Side-chain changes in a nanobody designed against PTS galactitol transporter subunit IIB

The starting design was a 119-residue nanobody (VHH) modelled against subunit IIB of a PTS galactitol transporter from Bacillota, possibly a single domain of that protein. It sat against the target with both its complementarity-determining regions (CDRs) and one framework face. All structures and outcomes described here were predicted by computation, and none was checked by experiment. Residues are numbered sequentially along each chain, without an antibody numbering scheme.

Target sequence: MKRIMIICGAGHATSTVVRTKVESWLKKEGLTNEVEVMQSSISAQTKDIAEGKYDIVISTTQVPESIKDKVIMGLGLLTGFGTEQVFAQVKERLGK

Starting design: QLQLVESGGGLVQPGGSLRLSCEASGFTIIDYHLGWYRQAPGKQRELVAFIDDEGDTNYADSVKGRFTISRDNAKNTVYLQMNSLRPEDTAIYYCAALYVDGVHIYHYWGKGTPVTVSS

In silico complex, binder last:
Amino acid sequence: MKRIMIICGAGHATSTVVRTKVESWLKKEGLTNEVEVMQSSISAQTKDIAEGKYDIVISTTQVPESIKDKVIMGLGLLTGFGTEQVFAQVKERLGK
Amino acid sequence: QLQLVESGGGLVQPGGSLRLSCEASGFTIIDYHLGWYRQAPGKQRELVAFIDDEGDTNYADSVKGRFTISRDNAKNTVYLQMNSLRPEDTAIYYCAALYVDGVHIYHYWGKGTPVTVSS
Repeated sequence: MKRIMIICGAGHATSTVVRTKVESWLKKEGLTNEVEVMQSSISAQTKDIAEGKYDIVISTTQVPESIKDKVIMGLGLLTGFGTEQVFAQVKERLGK
Repeated sequence: QLQLVESGGGLVQPGGSLRLSCEASGFTIIDYHLGWYRQAPGKQRELVAFIDDEGDTNYADSVKGRFTISRDNAKNTVYLQMNSLRPEDTAIYYCAALYVDGVHIYHYWGKGTPVTVSS
């Protein structure tokens, strides 16, 4: 079971929409039973992300430089620009 | 009627600065996420800068350290301060407002303001 963490800043509204789009894409790709999707804040998750505890991390907010290499910037899923690039990165990380 | 009106575009030399403004009318921006986008000839529109309803910001890598987005909810206005301008920043710049209602996203667009960076 692969784990996708979706992280946000202090507010959760934008990451909830992004989570819904990720879950819809997983259903379209037939991956729902292979992937668990979680949602949390950057402040709660920075240590776990740095330690590599998630298979995929998508952020709607800027992240500390220490974890930038581990994070896919997912704001394109909210704005509609760059959506295919976000999902291409997700697919690559899943080995699909 | 809901409108976004951009201003502050024009012709500028490389290394110069411009400040774009976008004033909303017919709605208040306080609950909206706001962004600046640009489209160069023959290119797809791209996000330049984004500021959410709580003031958290995001920037395209190509403009980080040079551009600053800000919002003034009292003036119903969003700004883009563009410094150290380069010829590749030449584009039509669009202001946009996003409203998130549950799982739905509503987009409202300005008409755009042209920016040309040339010597």

The binder's framework residues Tyr37, Arg45, Leu47 and Trp109 lay across target Leu75, Thr79 and Phe81. In CDR2, Phe50 covered target Leu75, Leu78 and Thr79, while Thr57 and Asn58 hydrogen-bonded to the target loop spanning Thr60 to Gln62. CDR1 placed His33 against target Thr14. CDR3 bridged two helical segments, with Val103 and Val-adjacent Ile105 meeting target Thr20 and Val17, and Leu98, Ile105 and His107 lying over target Leu78 and Thr79. Each candidate was made from, and compared with, the best design so far, termed the incumbent.

The first candidate, p.Val100Ile, left predicted binding essentially unchanged. In CDR3, Val100 had only grazed target Val17 and Leu78, whereas the longer isoleucine rested against target Thr14. Binder Asn58 gained contact with target Gln62, but binder Phe50 lost its packing against target Leu78 and Thr79. These shifts may have cancelled, and the starting design remained the incumbent.

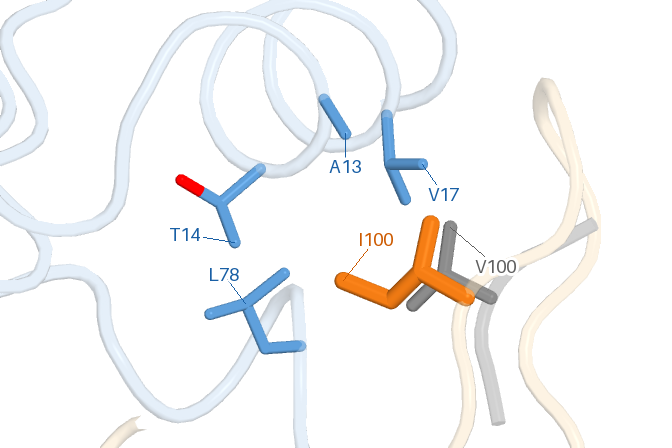
The p.Val100Ile change, with the old side chain in gray, the new one in orange, and target Ala13, Thr14, Val17 and Leu78 in blue. Only one of the repeated predictions is pictured each time, with dashes for its possible hydrogen bonds; only those that persist from model to model count as bonds in the text.

With p.Tyr59His, in CDR2, the design ranked about level with the incumbent. Tyrosine had made marginal contact with target Gln62, and histidine formed a backbone hydrogen bond to that residue. Such a bond requires no particular side chain, which may explain why the exchange mattered little. It was not retained.

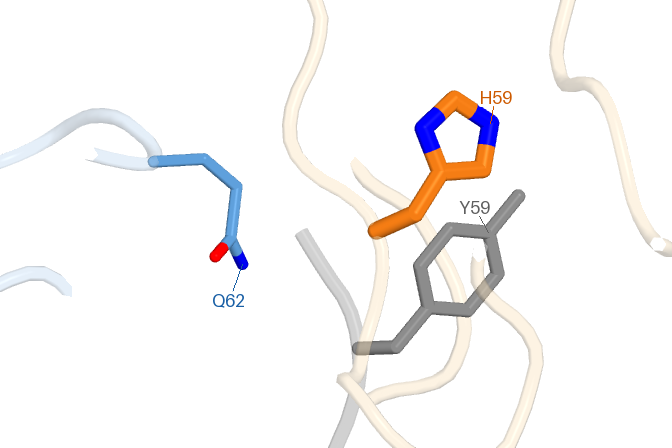
The p.Tyr59His change beside target Gln62.

The CDR3 change p.Leu98Val reduced predicted binding. Leu98 had lain against target Leu78 and Thr79, and the candidate could not be placed on the target with confidence. Valine is shorter and branches closer to the backbone, so it plausibly failed to reach the surface that leucine covered.

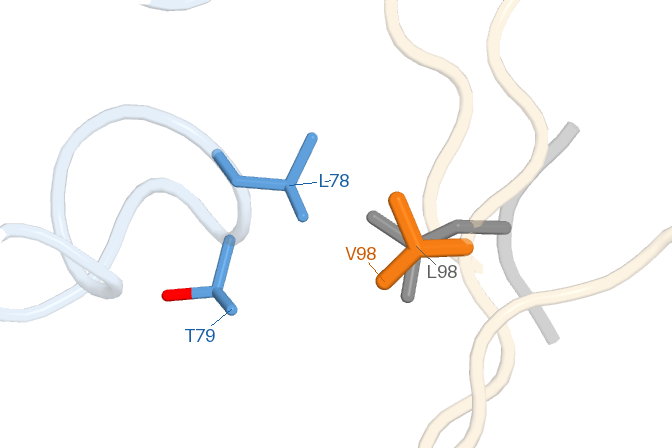
The p.Leu98Val change with target Leu78 and Thr79.

The combination p.Asn58Gly + p.Val100Ala + p.Gly102Arg ranked lower than the incumbent. Binder Asn58 had hydrogen-bonded to the backbone of target Thr60 and leaned on target Leu75, while binder Val100 and Gly102 had only brushed target Val17. Glycine removed a side chain that made contacts, and arginine added bulk and charge to CDR3. No reliable pose emerged, and the loss could not be assigned to any one change.

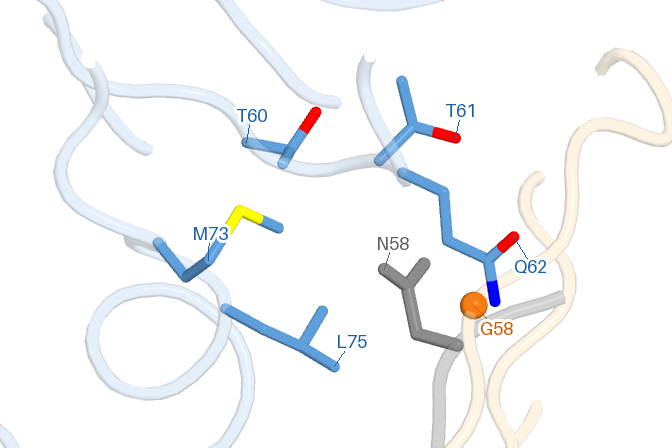
The p.Asn58Gly change with target Thr60, Thr61, Gln62, Met73 and Leu75.

For p.Asn58Val + p.Tyr59His + p.Ile105Val, predicted affinity was higher. Binder position 58 gave up its hydrogen bond to target Thr60, but valine nestled among target Thr61, Gln62, Met73 and Leu75, suggesting that this site suited a compact nonpolar group. Binder His59 scarcely met target Gln62, and binder Val105 kept target Val17 while losing Leu78. The broader packing of Val58 was a plausible source of the gain, although this candidate did not isolate it. All three changes passed into the new incumbent.

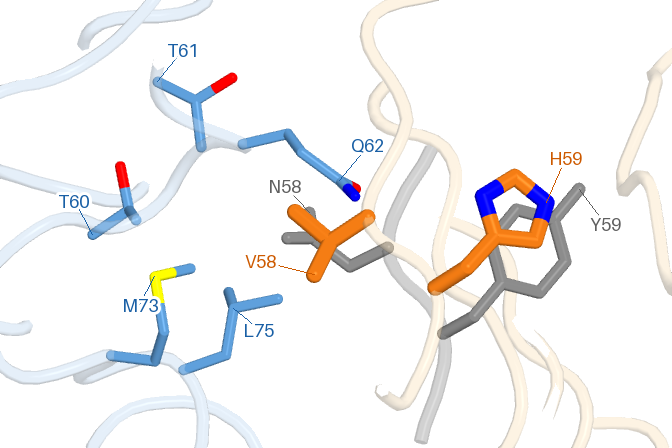
The p.Asn58Val and p.Tyr59His changes with target Thr60, Thr61, Gln62, Met73 and Leu75.

The candidate p.His59Gln + p.Leu98Asp + p.His107Ile was far inferior by the score and yielded no dependable pose. In the incumbent, Leu98 had covered target Leu78 and Thr79, His107 had hydrogen-bonded to the backbone of target Thr79, and His59 had been peripheral. A carboxylate is costly to bury against leucine, and an isoleucine side chain cannot form hydrogen bonds, so either could have contributed.

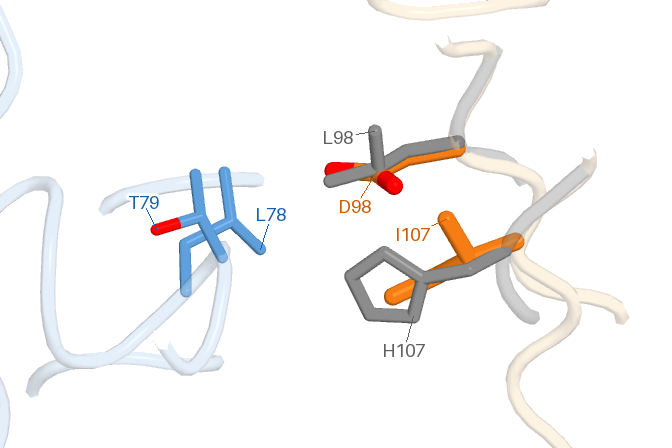
The p.His107Ile and p.Leu98Asp changes, laid onto the earlier design's pose, with target Leu78 and Thr79.

Introducing p.Leu98Gln + p.Val100Trp + p.Gly102Ser greatly reduced predicted binding. Binder Leu98 again gave way to a polar residue, and a large indole replaced a valine that had lightly touched target Ala13, Val17 and Leu78. Serine may also have restricted the CDR3 backbone. Because the binding geometry was uncertain, lost nonpolar contact and crowding remained conjectures.

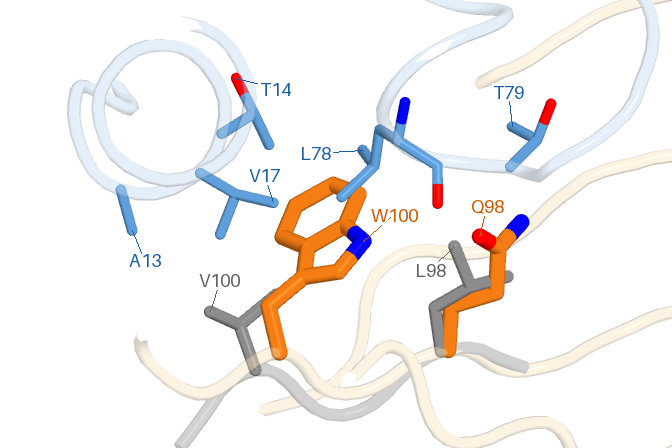
The p.Val100Trp and p.Leu98Gln changes, laid onto the earlier design's pose, with target Ala13, Thr14, Val17, Leu78 and Thr79.

The single change p.Val105Trp ranked far lower. Binder Val105 had sat against target Val17, and no trustworthy complex was obtained with tryptophan. Since both valine and isoleucine had been accommodated here, the rigid indole was probably too large for the space beside the target helix.

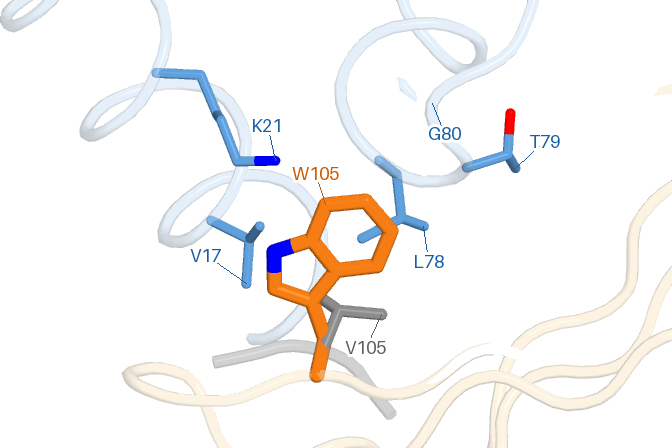
The p.Val105Trp change with target Val17, Lys21, Leu78, Thr79 and Gly80.

When p.Val100Ile was tried on the current incumbent, predicted binding improved. Valine had merely skimmed target Ala13, Val17 and Leu78, whereas isoleucine packed against these and Thr14, although binder Leu98 lost contact with target Thr79. The extra carbon apparently filled a largely nonpolar gap between the helices. The same change had been neutral in the starting design, so its value seemed to depend on the changes adopted since. This candidate became the incumbent.

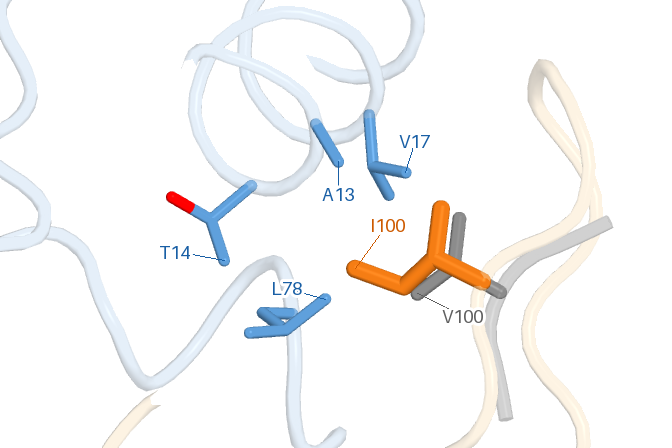
The p.Val100Ile change with target Ala13, Thr14, Val17 and Leu78.

In CDR1, p.His33Phe lowered predicted affinity. Histidine had made only slight contact with target Thr14, and phenylalanine packed against it, while binder Val58 lost contact with target Met73. Closer packing thus brought no benefit here, and the contacts did not clearly explain the decline.

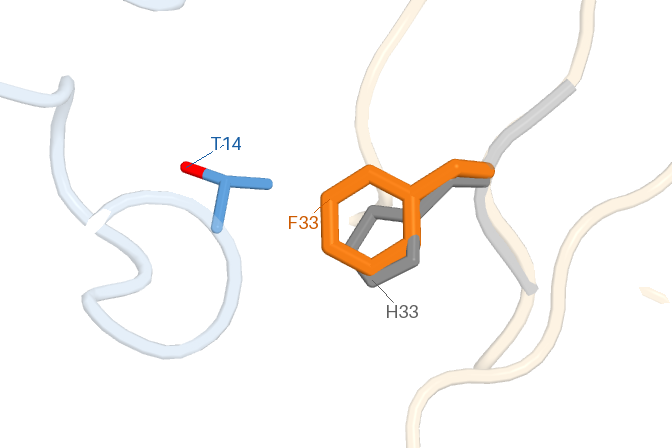
The p.His33Phe change beside target Thr14.

The set p.Val58Thr + p.Asp101Glu + p.Val103Ala ranked far below the incumbent. Binder Val58 had engaged target Thr61, Met73 and Leu75, whereas threonine met Gln62 and Leu75. In CDR3, position 101 made no stable target contact with either acid, and Ala103 still reached target Thr20. A hydroxyl in place of a methyl at position 58 may have weakened packing, but the three effects were not separated.

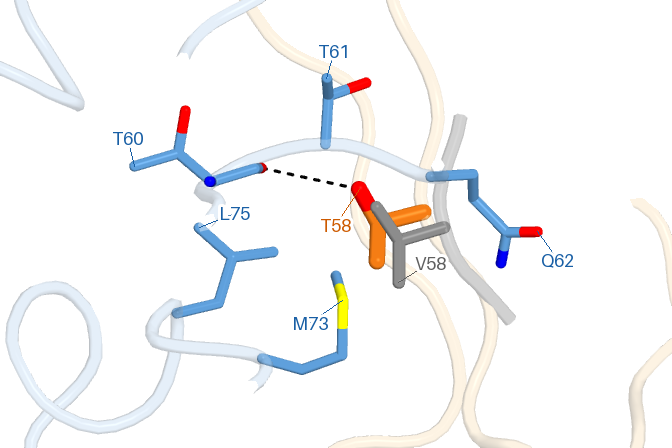
The p.Val58Thr change with target Thr60, Thr61, Gln62, Met73 and Leu75.

With p.Val58Asp, predicted binding was sharply reduced. Aspartate hydrogen-bonded to target Gln62 and stayed against Leu75, but no longer packed with Thr61 or Met73. Binder Phe50 gained contact with target Thr79, while a salt bridge between binder Asp61 and target Lys68 disappeared. The new hydrogen bond presumably did not repay the cost of stripping water from a charge beside nonpolar residues.

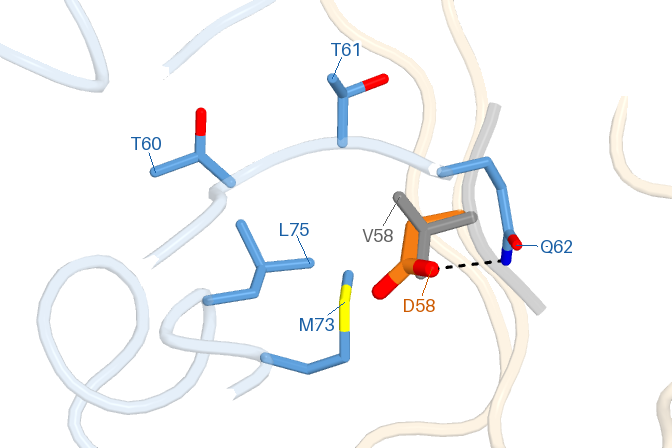
The p.Val58Asp change with target Thr60, Thr61, Gln62, Met73 and Leu75.

On its own, p.Val58Thr was inferior by the score. Threonine bonded to the backbone of target Gln62 and lay against Gln62 and Leu75, giving up Thr61 and Met73. As with aspartate, binder Phe50 gained target Thr79 and binder Asp61 lost its salt bridge. Threonine and valine are nearly the same shape, so polarity was the likely liability. The earlier triple change had fared worse still, suggesting an additional cost from p.Asp101Glu, p.Val103Ala or both.

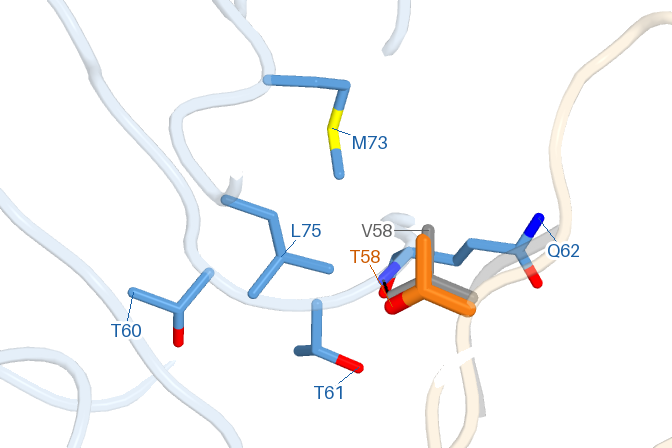
The p.Val58Thr change among target Thr60, Thr61, Gln62, Met73 and Leu75.

The CDR3 change p.His107Gln ranked far higher. Histidine had rested on target Thr79, and glutamine kept that contact while hydrogen-bonding to the Thr79 backbone. Elsewhere, binder Asp56 gained a hydrogen bond to target Thr61, binder Lys64 formed a salt bridge with target Glu65, and binder Leu98 regained target Thr79. Binder Tyr37, Val58 and Ile100 lost their respective contacts with target Phe81, Met73 and Leu78. Histidine had also bonded to this backbone in an earlier incumbent, so that bond alone was an unlikely explanation. The flexible amide may instead have let the whole interface settle more favorably. The change was carried forward.

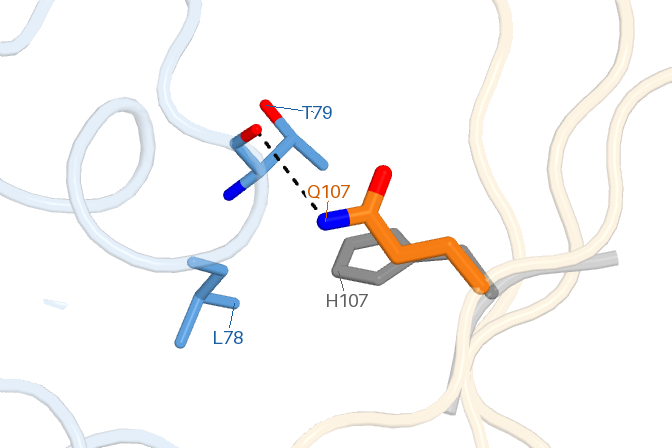
The p.His107Gln change with target Leu78 and Thr79.

For p.Phe50Ile, in CDR2, predicted affinity was much lower. The phenyl ring had spanned target Thr14, Leu75 and Leu78, whereas isoleucine hardly reached the two leucines. The new polar contacts of binder Asp56 and Lys64 vanished, as did the packing of binder Ile100 against target Val17. Hydrophobicity alone appeared insufficient without the breadth of the ring.

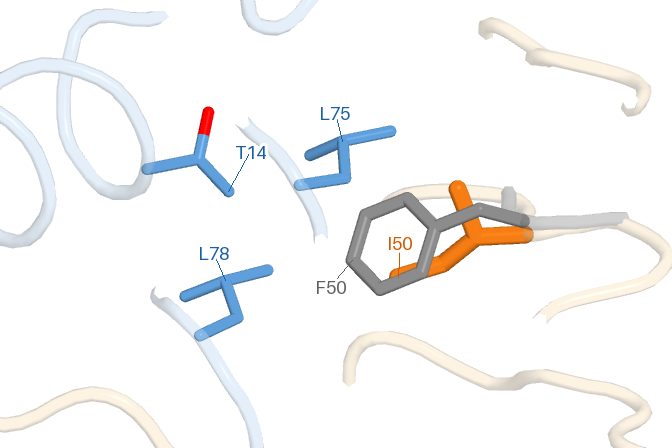
The p.Phe50Ile change with target Thr14, Leu75 and Leu78.

The candidate p.His33Ser ranked lower. Histidine had lightly touched target Ala13 and Thr14, serine brushed only Thr14, and binder Ile100 lost contact with target Val17. As phenylalanine had also been unfavorable, histidine's combination of size and polarity may have helped to position other binder side chains.

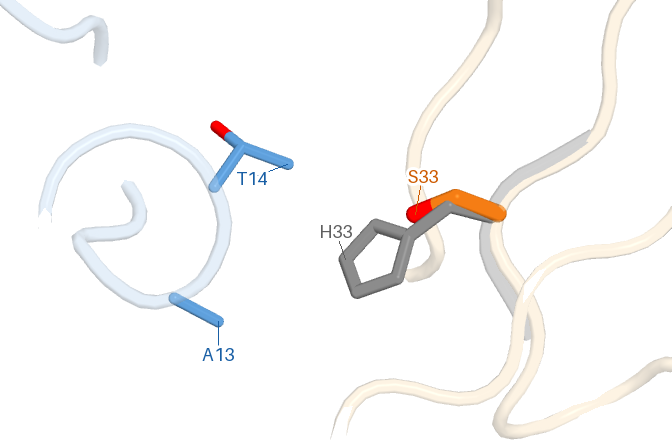
The p.His33Ser change with target Ala13 and Thr14.

Combining p.Val58Thr + p.Val103Ala + p.Gln107His strongly reduced predicted binding. Binder Thr58 traded packing against target Thr61 for a bond to the Gln62 backbone, Ala103 still met target Thr20, and His107 touched target Thr79 without a hydrogen bond. Among other shifts, binder Glu54 and Asp56 bonded to the backbones of target Gly11 and Ala10, but the polar links to target Thr61 and Glu65 were lost. The outcome agreed with the single changes at positions 58 and 107, while the role of alanine remained unresolved.

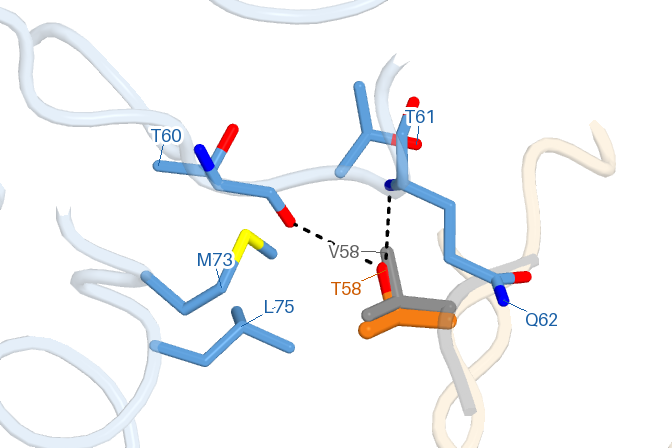
The p.Val58Thr change near target Thr60, Thr61, Gln62, Met73 and Leu75.

The candidate p.Ile100Val + p.Val105Arg + p.Gln107His proved far inferior by the score. Binder Val100 retained target Val17 but lost Ala13 and Thr14. Binder Arg105 left target Val17 for Thr79 and Gly80 and bonded to the Leu77 backbone, bringing its positive charge near target Lys21. Binder His107 kept the bond to the target Thr79 backbone, yet framework Tyr37, Arg45 and Leu47 each lost a contact. Charge repulsion and poorer packing may both have contributed, alongside the loss of glutamine.

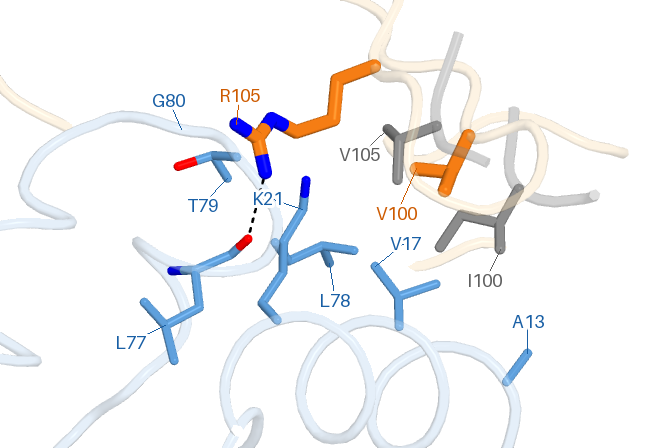
The p.Val105Arg and p.Ile100Val changes with target Ala13, Val17, Lys21, Leu77, Leu78, Thr79 and Gly80.

The best design overall carried p.Asn58Val + p.Tyr59His + p.Val100Ile + p.Ile105Val + p.His107Gln. It ranked far higher than the starting design, and its interface was predicted with confidence.

Final design: QLQLVESGGGLVQPGGSLRLSCEASGFTIIDYHLGWYRQAPGKQRELVAFIDDEGDTVHADSVKGRFTISRDNAKNTVYLQMNSLRPEDTAIYYCAALYIDGVHVYQYWGKGTPVTVSS

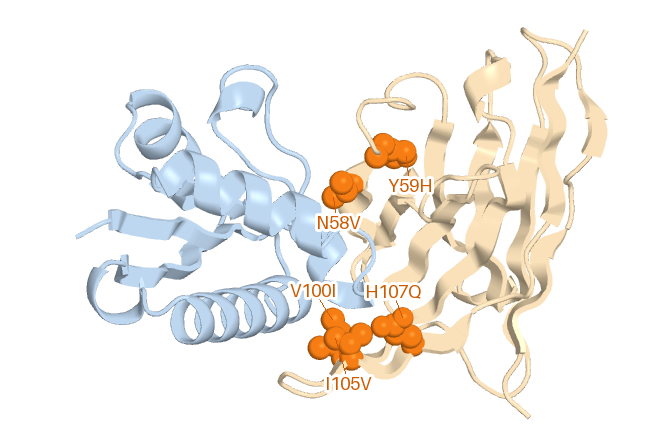
The whole final complex, with the target in pale blue, the binder in pale orange and the side chains that differ from the start as orange spheres.

Taken together, the predictions favored a binder that covered the target's helical surface with closely fitted nonpolar side chains. These were an aromatic ring at binder position 50 over target Leu75 and Leu78, leucine at 98 against target Leu78 and Thr79, isoleucine at 100 against target Ala13, Thr14 and Val17, and a modest aliphatic residue at 105. Valine was preferred at binder position 58, glutamine at 107 and histidine at 33, while His59 was carried along without evidence of a benefit of its own. Framework packing on target Leu75, Thr79 and Phe81, and salt bridges to target Glu65 and Lys68, supported this core. The predictions disfavored smaller side chains at binder positions 50 and 98, tryptophan at 105, and polar residues at 58, even when these added a hydrogen bond. Polar residues at 98 and arginine at 105 also appeared best avoided, although they were tried only alongside other changes.